# Mutations in the CDR loops of a nanobody against a cyanophage-family glutaredoxin

The target was a glutaredoxin from an unclassified member of the Kyanoviridae, and the binder was a nanobody, with each chain numbered sequentially from its first residue.

Target sequence: MKVFTVYSKNGCPYCTKVVSALQLAELQYVELKLDRDFDKNQFYADFGQGSTFPQVSVDGKTIGGCMETVKYLKENKLV

Starting nanobody sequence: QVQLQESGGGLVQAGGSLRLSCTASGRISRTYSMGWFRQAPGKDREFVAAIIWAAGITDNAGSVKGRFTISRDNAKNTVYLQMNSLKPEDTAVYYCAAKRLVRGITPENIDYWGQGTQVTVSS

Predicted starting complex, target first:
């Protein structure tokens, strides 16, 4: 299943950019929001202390933030 | 803490249909997926289908695509597996499973397992 999961927060320009890239590529995604869907404790438990937003996973594997996701899309010919 | 309870297994003739249910006790968060694995005798557990709880987005293994449909009922904390056009090779113990979305859909990454329900498809 090719479903991208975006761990996002309000006021995050790179979060907006990565969601826009997924929308334009017409890919399936779910956007989860800090303090709506998870808290910082859950975020750091999942991604490690010091992690920043966004965090993106696909097929249950974390691929990174906005730039890593754009690179992933290009390398896998999804754009 | 989540406990998963399967039901709906049994014996069915080839070409028939069966519907499995899995009810979660406790709260399933929006960061979870739920799904089904199966294990035939002498084989490893294999992925069957999953649903992302927050979005209702589903996935099926290639071997069951078009025949099995996973769905959910949020009010009952229940996922269903509708199995149509059953074949003898679908015979297995079917396990309900739940995992955090950040983790892959493999047996090693499942956070909660049900006890399993036997499905037997006869010729």
């Amino acid at each position: 299943m090719k479903v991208f999961t975006v761990y996002s927060k309000n006021g995050c320009p790179y979060c907006t950019k990565v969601v826009s890239a997924l929308q334009l590529a017409e890919l399936q995604y779910v956007e989860l929001k800090l303090d709506r869907d998870f808290d910082k404790n859950q975020f750091y438990a999942d991604f490690g202390q010091g992690s920043t937003f966004p965090q993106v996973s696909v097929d249950g594997k974390t691929i990174g933030g906005c730039m890593e996701t754009v690179k992933y899309l290009k390398e896998n010919k999804l754009v | 803490q989540v406990q998963l309870q399967e039901s709906g297994g049994g014996l069915v003739q080839a070409g028939g249909s069966l519907r499995l249910s899995c009810t979660a006790s406790g709260r399933i968060s929006r960061t979870y997926s739920m799904g089904w694995f199966r294990q035939a005798p002498g084989k490893d557990r294999e992925f069957v289908a999953a649903i992302i709880w927050a979005a209702g987005i589903t996935d099926n293994a290639g071997s069951v695509k078009g025949r099995f449909t996973i769905s959910r009922d949020n009010a009952k904390n229940t996922v269903y597996l509708q199995m149509n056009s059953l074949k003898p090779e679908d015979t297995a113990v079917y396990y309900c499973a739940a995992k955090r979305l950040v983790r892959g859909i493999t047996p090693e990454n499942i956070d909660y397992w049900g006890q399993g329900t036997q499905v037997t498809v006869s010729s």

Structures and outcomes alike were computed, not measured: the effect of each mutation was inferred from how a structure prediction model rated the interface.

## Arg100 in CDR3 and Ile57 in CDR2

The first trial introduced R100L into the starting nanobody, which served as the first parent sequence. Arg100 lies in CDR3, where its side chain formed a salt bridge with Asp46 of the target. Relative to the parent sequence, R100L was predicted to make a far poorer binder, and the parent was retained. The model did not settle on a trustworthy arrangement for the variant, so no new contacts can be described. A likely reason is the loss of positive charge: leucine cannot pair with an acidic residue.

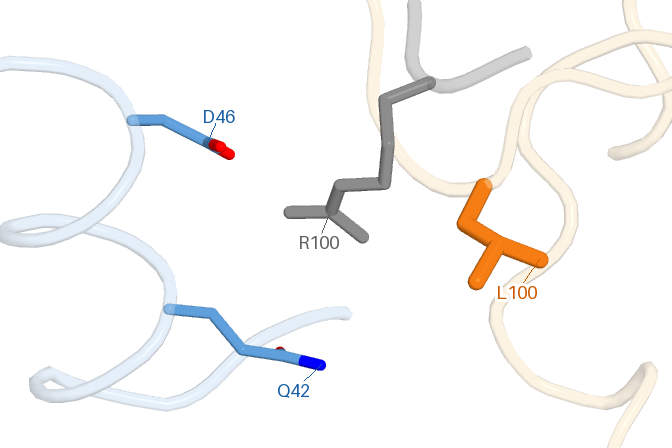
R100L, laid onto the earlier design's pose, with the old side chain in gray, the new one in orange and target residues Gln42 and Asp46 in blue. In every panel, a dashed line is a polar contact in that particular model; the text follows the consensus of the predictions, so the two can differ.

The second trial turned to CDR2 with I57Q. In the parent sequence, Ile57 packed its branched hydrocarbon side chain against Val3 of the target. The computed verdict on the glutamine variant was an impaired binder, and the parent sequence stayed in place. The predicted pose was again too uncertain to show what Gln57 touched. The polar amide was probably a poor exchange for a nonpolar side chain beside valine.

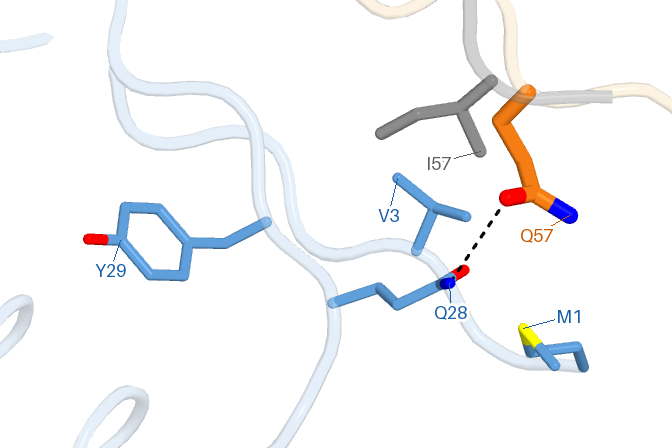
I57Q in CDR2, with target residues Met1, Val3, Gln28 and Tyr29.

The third trial returned to position 100 with R100Q, again replacing the arginine that was paired with the target's Asp46. With glutamine in place, the target was predicted to be engaged worse than by the parent sequence, which was kept. Gln100 made no lasting contact with the target, and the backbone hydrogen bond between the binder's Gly104 and the target's Gly60 was also lost. Glutamine is polar but uncharged, so the missing positive charge may again account for the decline.

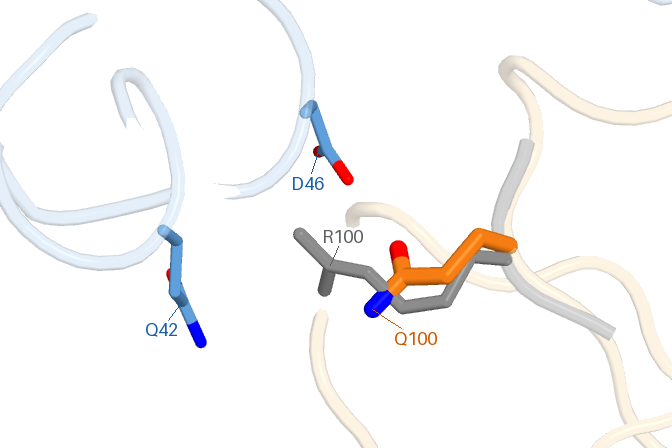
R100Q in CDR3, with target residues Gln42 and Asp46.

The fourth trial tested I57R, placing a long, positively charged side chain where Ile57 had packed against the target's Val3. Recognition of the target was expected to deteriorate greatly, and the parent sequence was unchanged. No reliable pose emerged for Arg57. The probable difficulty is that a charged group was set against a nonpolar neighbor that offers it no partner.

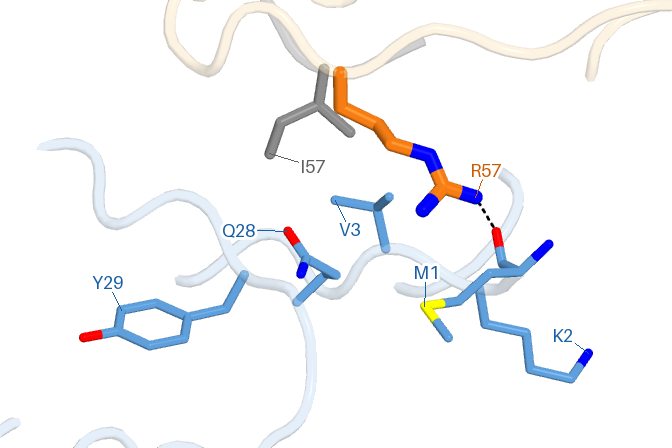
I57R in CDR2, with target residues Met1, Lys2, Val3, Gln28 and Tyr29.

The fifth trial, I57F, exchanged the same isoleucine, with its contact to the target's Val3, for an aromatic residue. Relative to the parent sequence, I57F was predicted to make a better binder, and it was carried forward as the new parent. Phe57 kept the contact with Val3 and added one with Gln28. The larger nonpolar surface of phenylalanine plausibly allowed it to cover more of the target.

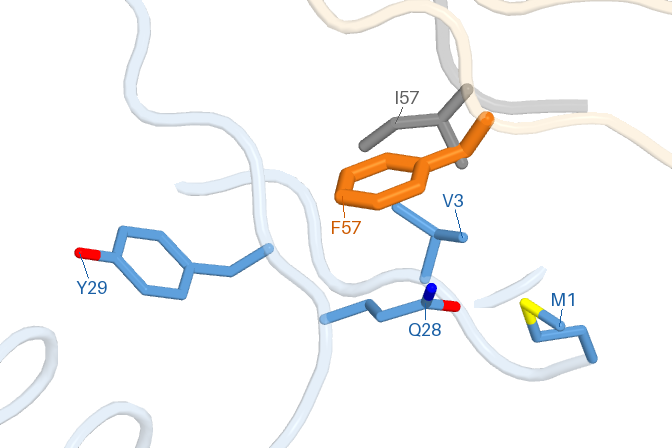
I57F in CDR2, with target residues Met1, Val3, Gln28 and Tyr29.

## Asp59 in CDR2 and Leu101 in CDR3

The sixth trial, D59F, was made in the parent sequence now carrying Phe57. Asp59 of the binder, also in CDR2, only grazed Met1 of the target. The computed verdict on the variant was a severely impaired binder, and the mutation was not retained. Its pose could not be predicted with confidence. So slight a contact does not explain so large a loss, and the cause remains open.

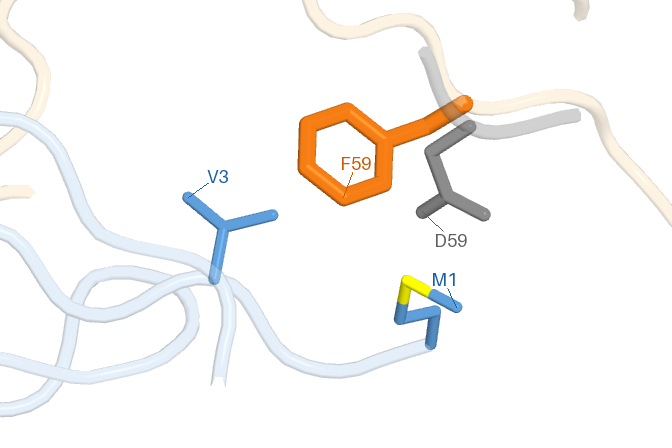
D59F in CDR2, with target residues Met1 and Val3.

The seventh trial placed a proline in CDR3 through L101P. Leu101 sat close to Thr5, Tyr7, Leu32, Ser57 and Gly60 of the target but made only marginal contact with each. With Pro101 in place, the target was predicted to be engaged far worse than by the parent sequence, which was retained. No dependable set of new contacts was available. Proline restricts the backbone, so a disturbed CDR3 loop is a reasonable inference, though the contacts cannot confirm it.

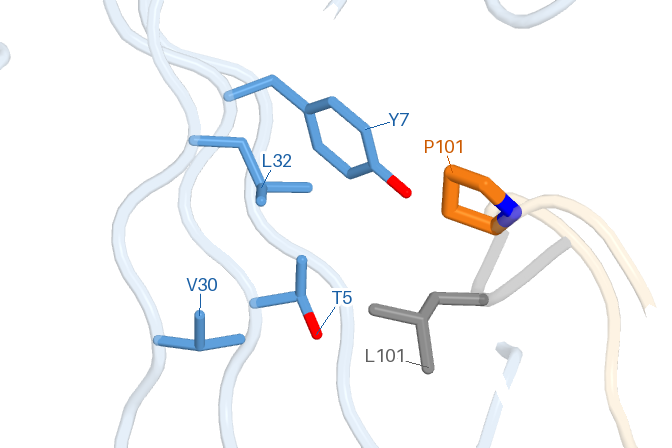
L101P, laid onto the earlier design's pose, with target residues Thr5, Tyr7, Val30 and Leu32.

The eighth trial, D59L, again replaced the binder's Asp59, whose only target neighbor was a lightly touched Met1. Recognition was expected to deteriorate greatly, and the parent sequence remained as it was. The model gave no confident placement for Leu59. Leucine and phenylalanine both remove the negative charge of aspartate, but the contacts do not show why that charge should matter here.

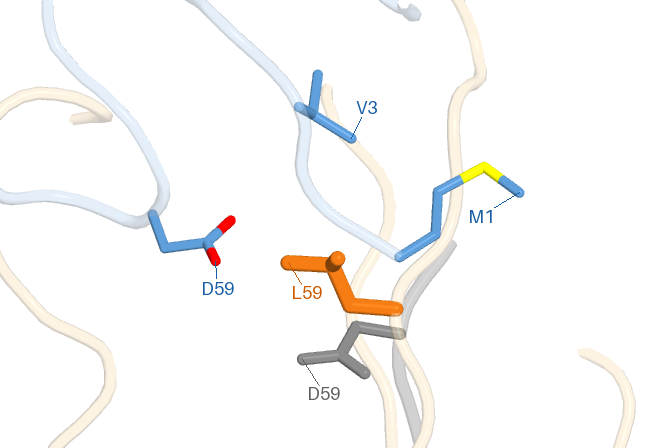
D59L in CDR2, with target residues Met1, Val3 and Asp59.

## Arg30 and Thr31 in CDR1

The ninth trial moved to CDR1 with T31Y. Thr31, a small side chain, packed against Leu32 and Asp37 of the target. Relative to the parent sequence, T31Y was predicted to make a poorer binder, and it was set aside. Tyr31 lay against Tyr7 and Phe38 and formed a hydrogen bond with Asp46, while the contacts with Leu32 and Asp37 disappeared. The bulk of tyrosine probably prevented it from keeping the position threonine had held, and the new contacts did not compensate.

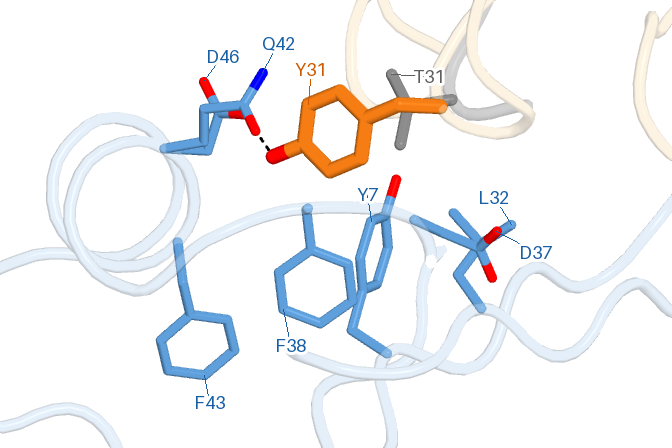
T31Y in CDR1, with target residues Tyr7, Leu32, Asp37, Phe38, Gln42, Phe43 and Asp46.

The tenth trial, R30F, concerned the neighboring residue. Arg30 packed against the target's Asp37 and formed a salt bridge with it, although it also lay near the like charge of the target's Arg36. The computed verdict on R30F was a severely impaired binder, and the parent sequence was kept. The variant's pose was too uncertain for its contacts to be read. Phenylalanine carries no charge to pair with Asp37, and this loss appears to have outweighed any relief from the nearby Arg36.

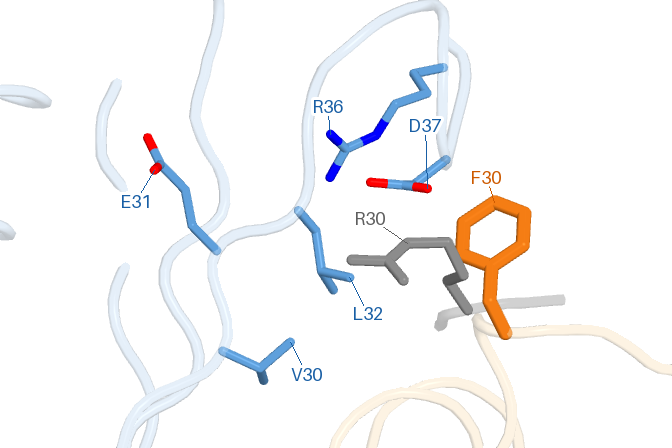
R30F, laid onto the earlier design's pose, with target residues Val30, Glu31, Leu32, Arg36 and Asp37.

The eleventh trial made a smaller change at position 31, T31S, starting from the same threonine in contact with the target's Leu32 and Asp37. With Ser31 in place, the target was predicted to be engaged about as well as by the parent sequence, which was not replaced. Ser31 still packed against Leu32 but no longer against Asp37. Elsewhere, the side chain of Arg30 gained a hydrogen bond to the backbone of the target's Glu31, Asp59 of the binder packed against Met1, and Leu101 against Thr5. Serine is small and polar like threonine, which may explain why so little changed overall.

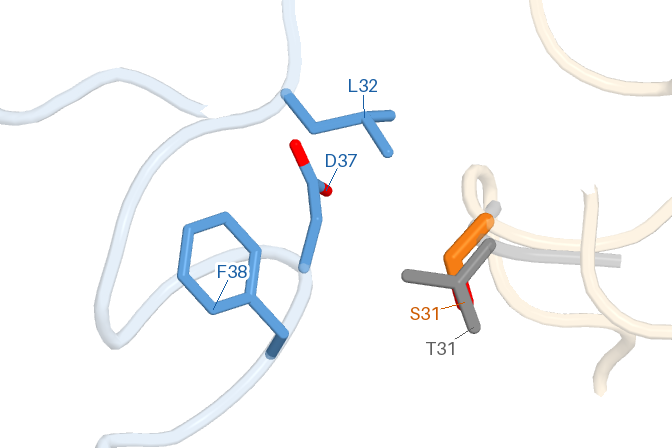
T31S in CDR1, with target residues Leu32, Asp37 and Phe38.

## Phe57 in CDR2 and the CDR3 stretch from Val102 to Gly104

The twelfth trial, F57N, replaced the phenylalanine of the parent sequence, which packed against Val3 and Gln28 of the target. Recognition was expected to deteriorate, and Phe57 was retained. Asn57 still touched Val3 and formed a hydrogen bond with Gln28. That bond evidently did not offset the change in the prediction, perhaps because asparagine offers much less nonpolar surface than phenylalanine.

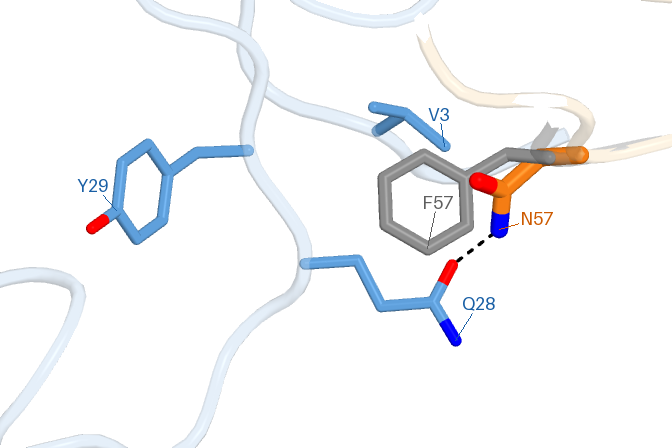
F57N in CDR2, with target residues Val3, Gln28 and Tyr29.

The thirteenth trial, R103H, addressed a CDR3 arginine that made only faint contact with Ala45, Asp46 and Gly60 of the target. Relative to the parent sequence, R103H was predicted to make an equivalent binder, and it was not carried forward. His103 retained only a marginal contact with Gly60. Since Arg103 had been making little use of its side chain in this pose, there was probably little to lose.

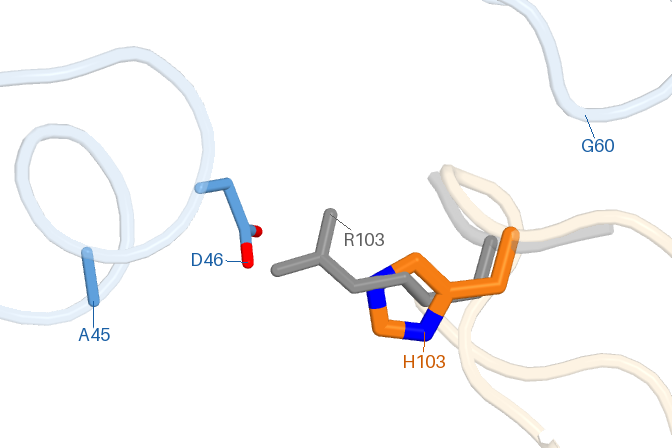
R103H in CDR3, with target residues Ala45, Asp46 and Gly60.

The fourteenth trial, F57D, put an acidic side chain where Phe57 had packed against the target's Val3 and Gln28. The computed verdict was a severely impaired binder, and the parent sequence was unchanged. No trustworthy pose was obtained for Asp57. A small, charged side chain is likely to be a poor substitute for a large nonpolar one next to valine.

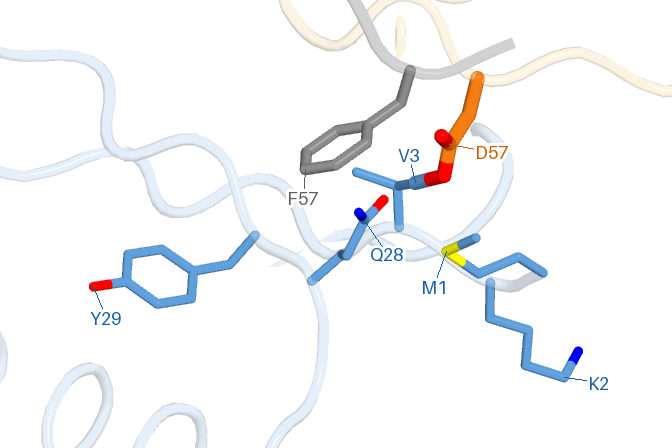
F57D in CDR2, with target residues Met1, Lys2, Val3, Gln28 and Tyr29.

The fifteenth trial, V102N, returned to CDR3, where Val102 packed against Asp46 and Phe47 of the target. With Asn102 in place, the target was predicted to be engaged better than by the parent sequence, and the variant became the new parent. Asn102 kept both contacts and also packed against Tyr7, to which its backbone formed a hydrogen bond; Leu101 now packed against Thr5. The polar side chain of asparagine may suit the surroundings of Asp46 and Tyr7 better than valine. The backbone bond is weaker evidence, since valine had made it in the starting nanobody.

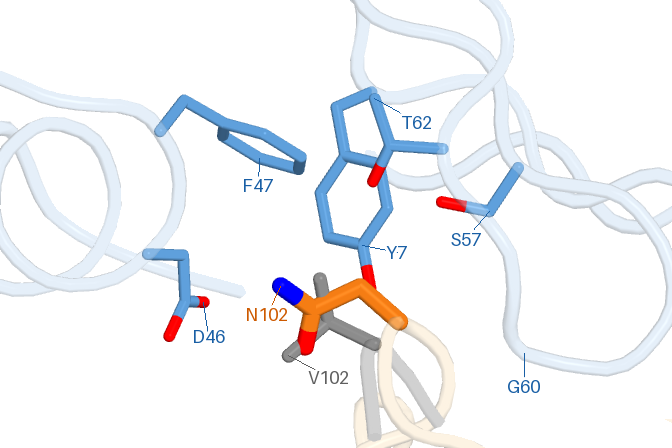
V102N in CDR3, with target residues Tyr7, Asp46, Phe47, Ser57, Gly60 and Thr62.

The sixteenth trial, G104A, was made in the sequence carrying Phe57 and Asn102. Gly104 has no side chain, and its contribution was a hydrogen bond between its backbone and that of the target's Gly60. Recognition was expected to continue essentially unaltered, and glycine was kept. Ala104 preserved the same backbone bond. The added methyl group is small, and it apparently neither obstructed that contact nor supplied a useful new one.

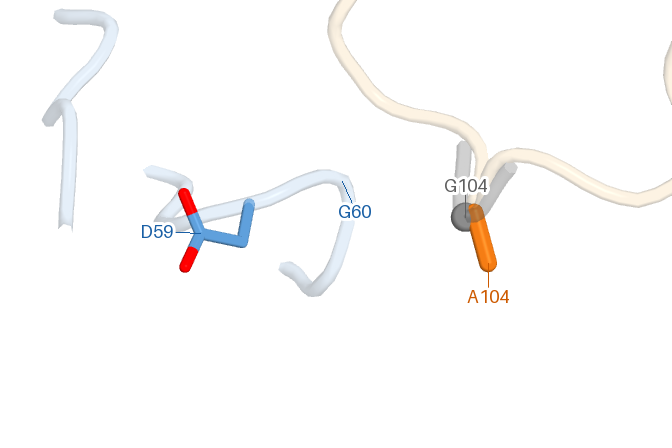
G104A in CDR3, with target residues Asp59 and Gly60.

The seventeenth trial, G104E, placed a long acidic side chain at the same position, where the glycine backbone had bonded to that of the target's Gly60. Relative to the parent sequence, G104E was predicted to make a better binder, and it was carried forward. Glu104 packed against Lys61 of the target, while the backbone bond from position 104 was no longer seen. The opposite charges of glutamate and lysine offer a plausible reason, although the model showed packing rather than a distinct salt bridge.

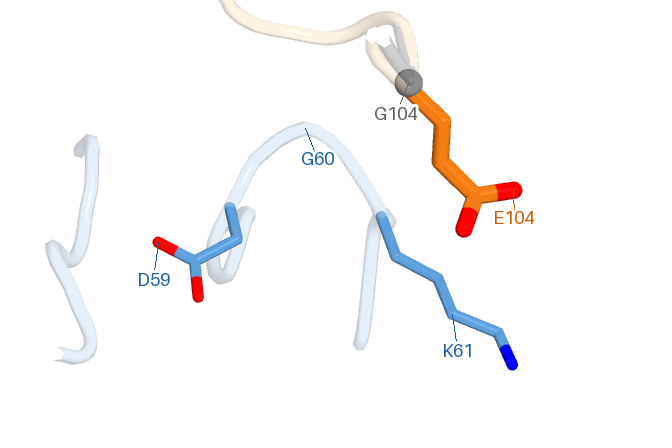
G104E in CDR3, with target residues Asp59, Gly60 and Lys61.

## The final interface

The best sequence overall was that of the last trial, which combined I57F, V102N and G104E. It was predicted to be a far better binder than the starting nanobody, with a confidently modelled interface.

Final nanobody sequence: QVQLQESGGGLVQAGGSLRLSCTASGRISRTYSMGWFRQAPGKDREFVAAIIWAAGFTDNAGSVKGRFTISRDNAKNTVYLQMNSLKPEDTAVYYCAAKRLNREITPENIDYWGQGTQVTVSS

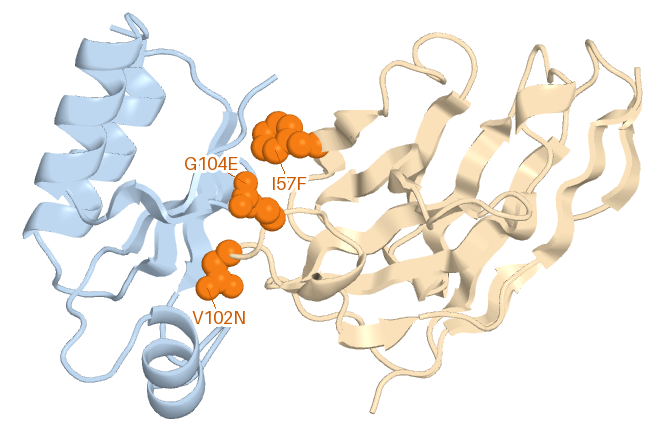
The whole final complex, with the target in pale blue, the binder in pale orange and the side chains that differ from the start as orange spheres.

In this model, Phe57 packed against Val3, Gln28 and Val30 of the target. Arg100 kept its salt bridge with Asp46, and Arg103 formed another with the same residue, while its backbone bonded to that of Gly60. Asn102 and Glu104 retained the contacts described above.

## What this target wants from a binder

The predictions favor a binder that matches two acidic sites on the target and covers the nonpolar surface around Val3. At position 100, a positive charge facing Asp46 is favored; both neutral replacements were predicted to weaken binding, leucine more than glutamine. At position 30, arginine facing Asp37 is likewise favored over phenylalanine, the only alternative tried.

Position 57 calls for a large nonpolar side chain against Val3 and Gln28. Phenylalanine was preferred to isoleucine, whereas glutamine, asparagine, arginine and aspartate were all predicted to be detrimental. The asparagine result suggests that a hydrogen bond to Gln28 is not enough on its own. Ile52 also packed against Val3, but its role was never tested.

Position 31 favors a small residue: threonine and serine were predicted to be equivalent, and tyrosine worse. At position 102, asparagine is favored over valine near Tyr7, Asp46 and Phe47. At position 104, glutamate beside Lys61 is favored, while glycine and alanine were interchangeable.

Two cautions rest on less certain ground. Asp59 of the binder is best left alone, since phenylalanine and leucine were both predicted to be highly damaging, for reasons the contacts do not reveal. Proline is best avoided at position 101. Position 103 appeared tolerant of histidine when tested, but Arg103 made stronger contacts in the final model, so its importance there remains unresolved.